Nanobody design against a NifX-family protein

The target is a predicted Fe-Mo cluster-binding protein of the NifX family, from unclassified Lachnospiraceae (possibly just one domain of it).

Target sequence: MAVRVGFASIDGNIIDQHFGHARFWQIYDIYEDDAKFVEVRKSYPACNGHCEGGFTDLIELLGDCQAIFTVKIGEGAAQAVLLKGIRVFEAQGSLVNIISALIEQNALADLEKKEEDRATQQT

Starting nanobody, numbered sequentially along the chain: QVQLQESGGGLVQAGGSLRLSCAASGHTRGILRMGWFRQAPGKEREFVGAIQWIGGSTSYADSVKDRFTISRDNAKNTVYLEMNNLKPEDTAVYYCAADRKHAYFWSNEDYYDYWGQGTQVTVSS

Predicted starting complex, target first:
Amino acid sequence: MAVRVGFASIDGNIIDQHFGHARFWQIYDIYEDDAKFVEVRKSYPACNGHCEGGFTDLIELLGDCQAIFTVKIGEGAAQAVLLKGIRVFEAQGSLVNIISALIEQNALADLEKKEEDRATQQT
Amino acid sequence: QVQLQESGGGLVQAGGSLRLSCAASGHTRGILRMGWFRQAPGKEREFVGAIQWIGGSTSYADSVKDRFTISRDNAKNTVYLEMNNLKPEDTAVYYCAADRKHAYFWSNEDYYDYWGQGTQVTVSS
């Protein structure tokens, strides 16, 4: 079973963006022995005041992810992300190294979250 | 259920070093991070530092930054707290904590689900 993860990364090489200012998310599906790139998702930084309800649009963009990786996230945003069942990691460095660690350690296997993908569920 | 067992506490002179260990057992797959908190007599428990299982990122309280180092041993499900240049104000009971749910909120103890019994560290002048 795959674990879907999002990386706040402009070009897919390193994690380089704060959650609230991220414009590009690299989406991967992590398997027990492999990882597969899914897509790049574009987002707009959260704006002040009247044009948003906090981080709702960003969190919905990432709603199928079980985990996200970003350089930094504020406590309020992290709480909002967690309420949607998304785990947040603050990390720096190479996506390749982090993905390798995820596979080697099988670290996210027990998350088992693709709850929005109920179409494959049998009764 | 995860069980955490600290070891390595004791008495040490100021300026000295000590290494604490925390071994995790039970249902340890899916641990997202492990960390250390401490509580001195008459004070609230405070964050010392933590390590994320994925990527190995660490965070430390300002009071211990550059003196304490957290590392892990993948084969033993064990984290270490290496404490250098110890000061009398580092005297406390040190607790190991683990998080399988949240992965974030480094310093907020409410987000760590599993706790050890604690080990005493005493730094004498």
């Amino acid at each position: 079973m795959a674990v879907r993860v999002g990386f706040a990364s402009i070009d897919g090489n390193i994690i380089d963006q704060h959650f609230g200012h991220a414009r590009f998310w690299q989406i991967y599906d992590i398997y027990e022995d492999d990882a597969k790139f899914v897509e790049v998702r574009k987002s707009y930084p959260a704006c002040n005041g009247h044009c948003e309800g906090g981080f709702t649009d960003l969190i919905e963009l990432l709603g199928d992810c079980q985990a996200i990786f970003t350089v930094k996230i504020g406590e309020g945003a992290a709480q909002a992300v967690l309420l949607k069942g998304i785990r947040v990691f603050e990390a720096q460095g190479s996506l390749v190294n982090i993905i390798s660690a995820l596979i080697e350690q099988n670290a996210l296997a027990d998350l088992e979250k693709k709850e929005e993908d109920r179409a494959t569920q049998q009764t | 259920q995860v069980q955490l067992q600290e070891s390595g506490g004791g008495l040490v002179q100021a300026g000295g070093s000590l290494r604490l260990s925390c071994a995790a057992s039970g249902h340890t797959r899916g641990i997202l991070r492990m960390g250390w908190f401490r509580q001195a007599p008459g004070k609230e428990r405070e964050f010392v530092g933590a390590i994320q299982w994925i990527g190995g990122s660490t965070s430390y309280a300002d009071s211990v930054k550059d003196r304490f180092t957290i590392s892990r041993d993948n084969a033993k499900n064990t984290v270490y707290l290496e404490m250098n240049n110890l000061k009398p104000e580092d005297t406390a009971v040190y607790y190991c904590a683990a998080d399988r749910k949240h992965a974030y909120f480094w310093s907020n103890e409410d987000y760590y689900d599993y706790w050890g019994q604690g080990t005493q560290v005493t730094v004498s002048s």

All structures and outcomes here are computed predictions, and none has been checked by experiment.

1. Problem: The binder takes leucine in place of Arg29 (CDR1), which grazes target Asn106 and Asp110, and aspartate in place of Gly55 (CDR2), which has no steady contact. Is this variant or the reference, initially the starting design, predicted to bind more strongly? Solution: Neither; they look about equivalent, so the reference stays. Leu29 packs on target Gln105 and Asn106, and Asp55 reaches target Ala91 and Gln92. Losses, including binder Arg100's salt bridge to target Asp110, may offset these gains.

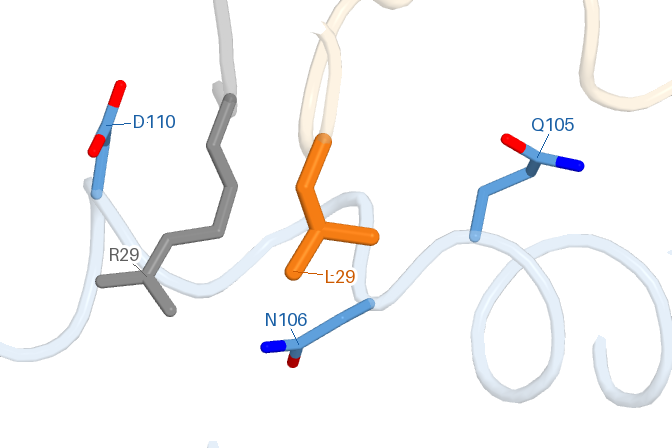
Leucine (orange) in place of binder Arg29 (gray), with target Gln105, Asn106 and Asp110 (blue). Here and below, any dashes link polar atoms that lie close in one sampled model; the discussion ignores those that don't recur across predictions.

2. Problem: Binder Leu32 (CDR1) packs on target Arg87 and Phe89, and Phe105 (CDR3) on target Glu75, Ala78, Gln79 and Leu82. What is the predicted effect on binding of tyrosine in place of Leu32 and leucine in place of Phe105? Solution: Negative. No reliable binding pose emerges. Tyrosine may crowd the strand, or leucine may cover the helix less well than a ring.

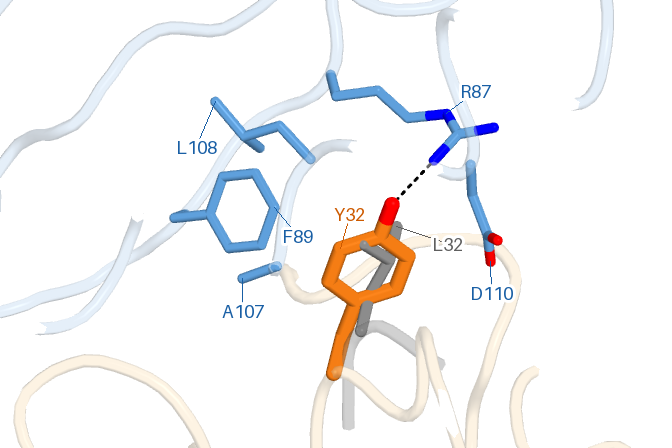
Tyrosine in place of Leu32, with target Arg87, Phe89, Ala107, Leu108 and Asp110.

3. Problem: Binder Ser107 (CDR3) has no lasting target contact. Should phenylalanine in place of Ser107 be prioritized? Solution: No; predicted binding falls, and the model cannot place the binder confidently. The contacts do not explain this, though a bulky ring could disturb the loop's shape.

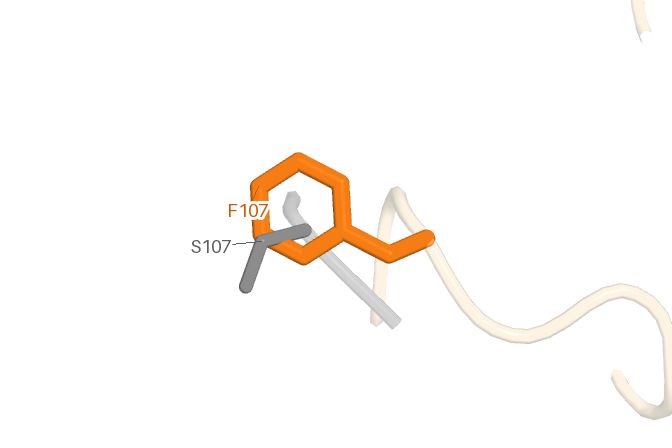
Phenylalanine in place of Ser107, with no target residue near enough to draw.

4. Problem: Binder Arg100 (CDR3) forms a salt bridge with target Asp110, and Phe105 lies on the helix around target Ala78. With lysine in place of Arg100 and leucine in place of Phe105, is binding predicted to be stronger? Solution: No, it appears weaker, with an uncertain pose. Lysine keeps the charge but lacks arginine's forked hydrogen-bonding tip. Either replacement could be responsible.

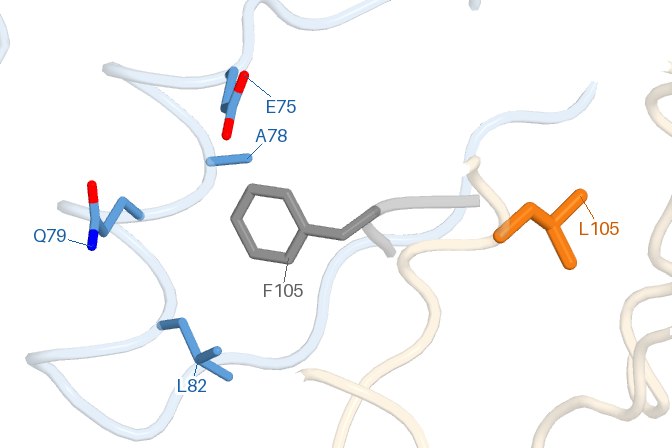
Leucine in place of Phe105, overlaid on the earlier design's pose, with target Glu75, Ala78, Gln79 and Leu82.

5. Problem: The binder takes glutamine in place of both Arg33 (CDR1), which has no steady contact, and Lys101 (CDR3), whose backbone hydrogen-bonds to target Arg87. Which is predicted to bind more strongly, variant or reference? Solution: The variant, by a wide margin, and it becomes the reference. Gln101 keeps the backbone bond, while Gln33 stays off the target. Binder Ala103 gains packing on target Arg87, and binder Tyr104 on target Glu75. Shedding two positive charges may ease the approach to Arg87, although neither replacement is tested alone.

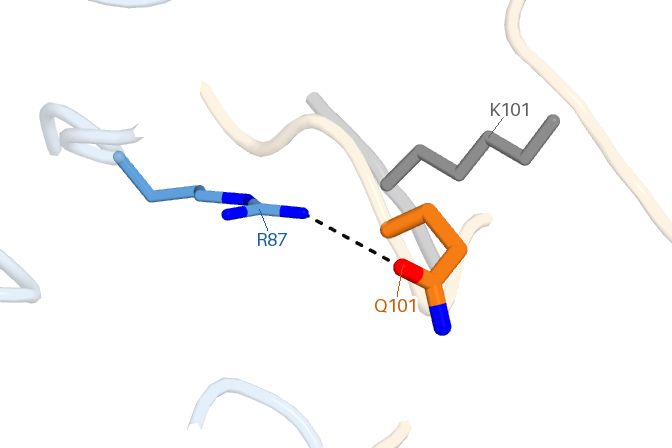
Glutamine in place of Lys101, with target Arg87.

6. Problem: Binder Trp53 (CDR2) only brushes target Gln105. How is serine in place of Trp53 expected to affect binding? Solution: Positive, and the variant becomes the reference. Ser53 also just brushes Gln105, but neighbouring Ile54 gains packing on target Ile98 and Gln105. Removing the large ring probably lets Ile54 settle in, outweighing a lost salt bridge between binder Arg29 and target Asp110.

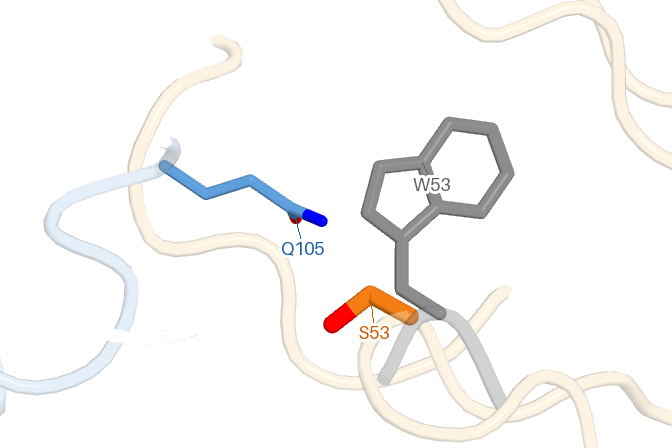
Serine in place of Trp53, with target Gln105.

7. Problem: Binder Ser57 (CDR2) packs on target Glu90 and hydrogen-bonds to its backbone, while Phe105 now only skims that residue. Does arginine in place of Ser57, with leucine in place of Phe105, deserve priority? Solution: No; predicted binding drops. Arg57 makes a salt bridge with Glu90, but gives up the backbone bond and sits near target Lys72, which probably repels it. Leu105 has no steady contact, and binder Leu32 loses target Phe89.

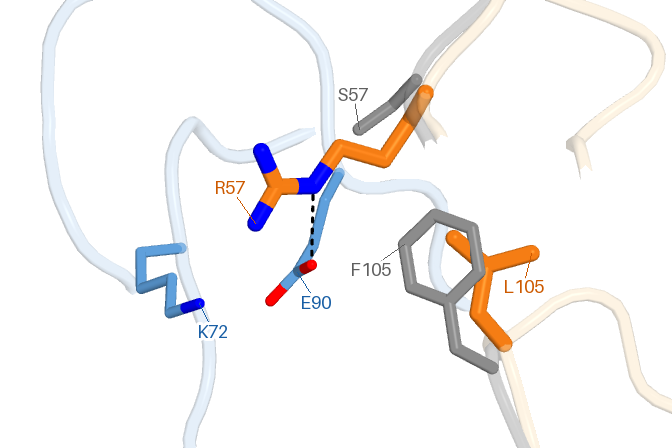
Arginine in place of Ser57 and leucine in place of Phe105, with target Lys72 and Glu90.

8. Problem: Neither binder Met34 (CDR1) nor Asn108 (CDR3) touches the target steadily. Is a variant with valine in place of Met34 and aspartate in place of Asn108 predicted to bind more strongly? Solution: Yes, it appears stronger and becomes the reference. Both new residues stay off the target, but binder His27 gains a hydrogen bond to target Asp110. The benefit is presumably indirect, perhaps through loop positioning, and cannot be assigned to either replacement.

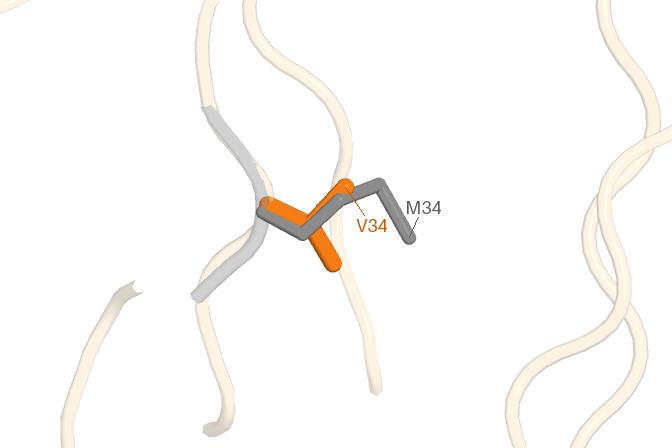
Valine in place of Met34, with no target residue close enough to show.

9. Problem: Binder Ser53 grazes target Gln105, and Ala103 (CDR3) packs on target Arg87 and Phe89. How does asparagine in place of Ser53, with isoleucine in place of Ala103, rank against the reference? Solution: The reference is predicted to bind far more strongly, and the variant finds no convincing pose. Position 53 has already accommodated tryptophan, so crowding by isoleucine, where only a methyl group sat against the strand, is the likelier cause.

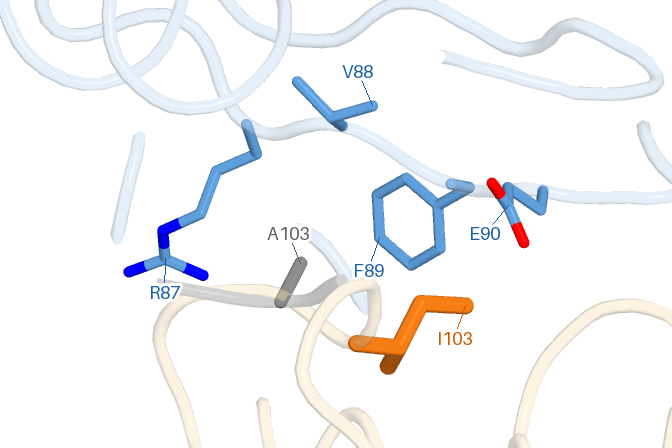
Isoleucine in place of Ala103, with target Arg87, Val88, Phe89 and Glu90.

10. Problem: Binder Gly55 lightly touches target Ile98. Tyr104 (CDR3) packs on target Ile73, Glu75, Ala78 and Val88, with hydrogen bonds to the backbones of Ile73, Glu75 and Val88. What is the predicted effect of alanine in place of Gly55 and aspartate in place of Tyr104? Solution: Strongly negative, with no dependable pose. Aspartate probably does most of the harm, removing a well-packed ring and bringing negative charge near target Glu75 and Glu90.

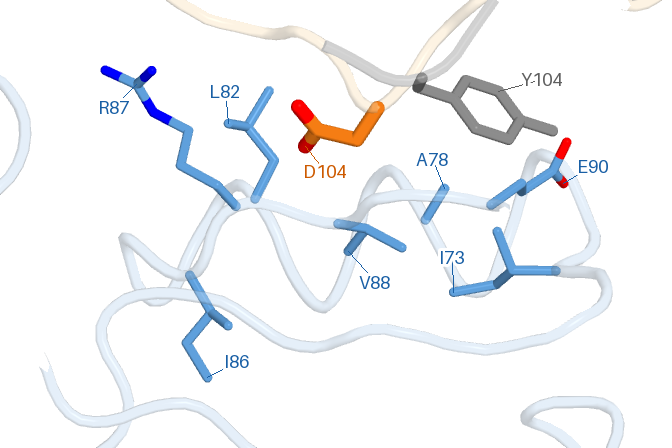
Aspartate in place of Tyr104, with target Ile73, Ala78, Leu82, Ile86, Arg87, Val88 and Glu90.

11. Problem: Binder Arg29 now packs on target Asn106 and again pairs with Asp110, while Ala103 rests on target Arg87 and Phe89. Should asparagine in place of Arg29, with leucine in place of Ala103, be prioritized? Solution: No; predicted binding falls sharply and the pose becomes uncertain. Asparagine cannot form the salt bridge, and, as in round 9, a larger residue at 103 may not fit.

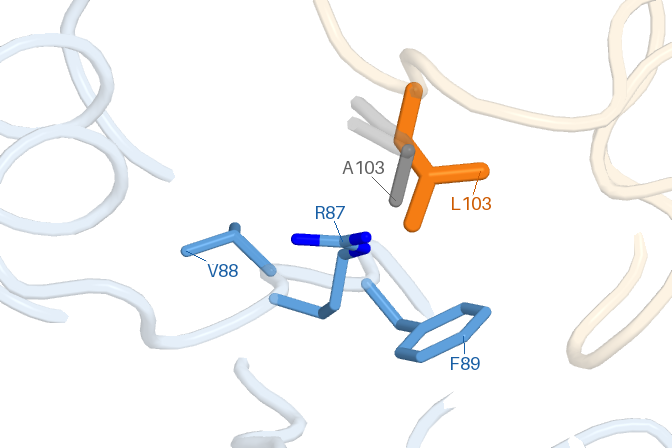
Leucine in place of Ala103, with target Arg87, Val88 and Phe89.

12. Problem: The binder takes phenylalanine in place of Arg29, the partner of target Asn106 and Asp110, and glutamine in place of Gly30 (CDR1), which skims target Ala107. Is it predicted to bind more strongly? Solution: No, it appears much weaker. Gln30 bonds to the Asn106 backbone and packs on Ala107 and Asp110, but Phe29 makes only glancing contact. Binder His27, Arg29 and Arg100 all lose their polar links to Asp110, and binder Gln101 loses a bond to target Arg87. These losses probably outweigh the added packing.

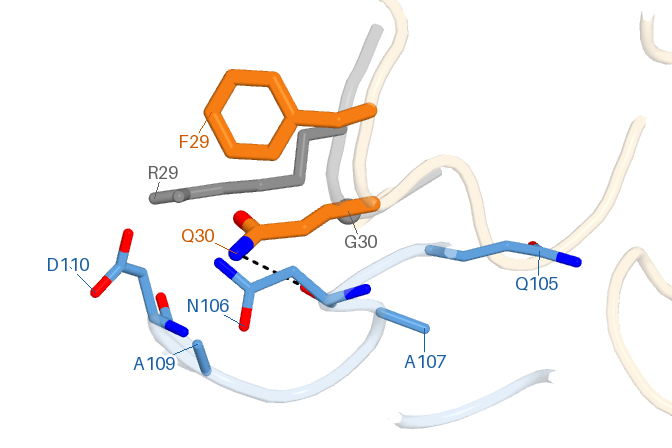
Glutamine in place of Gly30 and phenylalanine in place of Arg29, with target Gln105, Asn106, Ala107, Ala109 and Asp110.

13. Problem: Binder Ile54 packs on target Phe69, Phe89, Ile98, Ala101, Leu102 and Ala107, and Gly55 brushes Ile98. With leucine in place of Ile54 and histidine in place of Gly55, does the variant or the reference rank higher? Solution: The reference is predicted to bind more strongly. Leu54 retains only Phe69, Ala101 and Leu102, and His55 just grazes target Ala91. Binder Gln52 also loses target Phe89 and Glu90. Isoleucine's branching may suit this hydrophobic pocket better, or histidine may displace the loop.

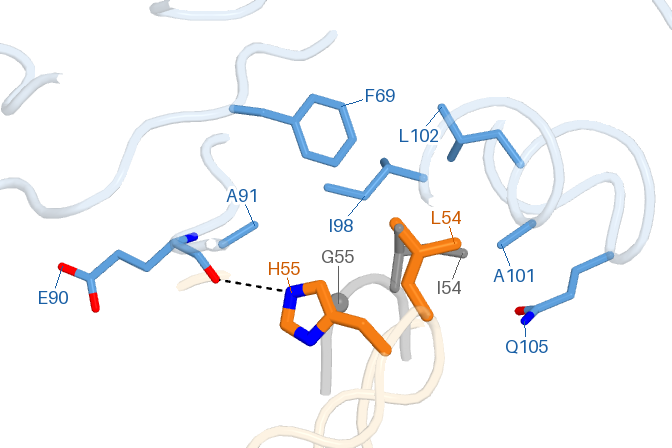
Leucine in place of Ile54 and histidine in place of Gly55, with target Phe69, Glu90, Ala91, Ile98, Ala101, Leu102 and Gln105.

14. Problem: Binder Gln101 now bonds to target Arg87 through both backbone and side chain, and Trp106 (CDR3) covers target Glu75, Ala78, Gln79 and Leu82. What is the expected effect of lysine in place of Gln101 and histidine in place of Trp106? Solution: Strongly negative, and the binder has no trustworthy placement. Lysine may be repelled by Arg87, but the starting design docks with it, so the smaller, more polar ring at 106 probably contributes.

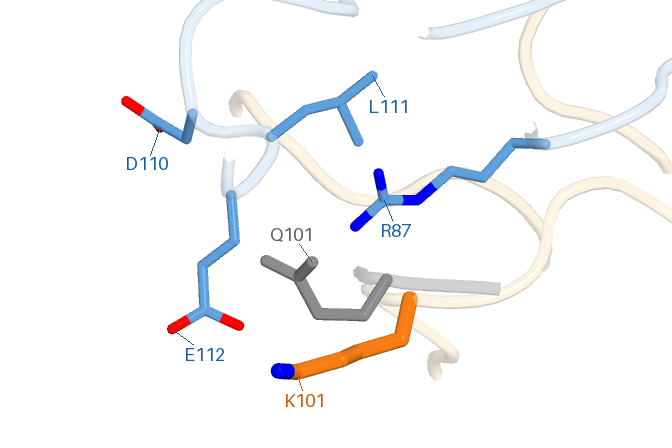
Lysine in place of Gln101, overlaid on the earlier design's pose, with target Arg87, Asp110, Leu111 and Glu112.

15. Problem: Binder Leu32 packs on target Phe89 and Leu111. Is isoleucine in place of Leu32 worth prioritizing? Solution: No; predicted binding falls steeply. Ile32 keeps Phe89 but loses Leu111. Binder His27, Gln52 and Gln101 also lose contacts with target Asp110, Phe89 and Arg87, respectively. Branching nearer the backbone apparently shifts the fit beyond this one position.

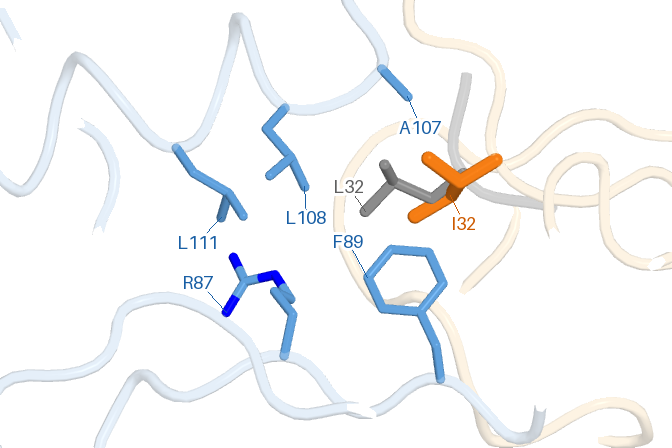
Isoleucine in place of Leu32, with target Arg87, Phe89, Ala107, Leu108 and Leu111.

The best design is the reference from round 8, which carries Gln33, Val34, Ser53, Gln101 and Asp108. It has a confidently modelled interface and is predicted to bind far more strongly than the starting nanobody.

Final sequence: QVQLQESGGGLVQAGGSLRLSCAASGHTRGILQVGWFRQAPGKEREFVGAIQSIGGSTSYADSVKDRFTISRDNAKNTVYLEMNNLKPEDTAVYYCAADRQHAYFWSDEDYYDYWGQGTQVTVSS

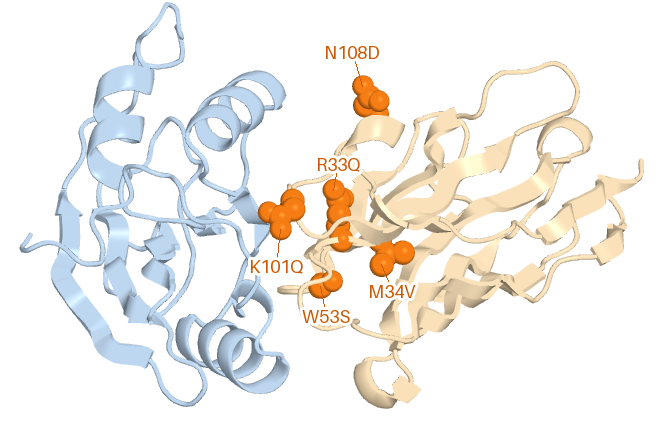
The final complex, with the target pale blue, the binder pale orange and side chains that differ from the start as orange spheres.

The predictions favor closely fitting hydrophobic side chains around target Phe89: leucine at binder position 32, isoleucine at 54 and a small alanine at 103. They favor aromatic rings in CDR3, with Tyr104 between target Ile73 and Val88, Phe105 beside it and Trp106 on the helix at target Ala78 and Leu82. Among polar contacts, they favor binder His27, Arg29 and Arg100 around target Asp110, neutral Gln101 facing target Arg87, and binder Gln52 and Ser57 bonding to the target's Glu90 backbone. Small serine at binder position 53 appears to help Ile54 pack.

The clearest things to avoid in the binder, each tested alone, are isoleucine at 32 and phenylalanine at 107. Paired replacements suggest, less certainly, avoiding bulk at 103, loss of the rings at 104 to 106, and positive charge near target Lys72 or Arg87.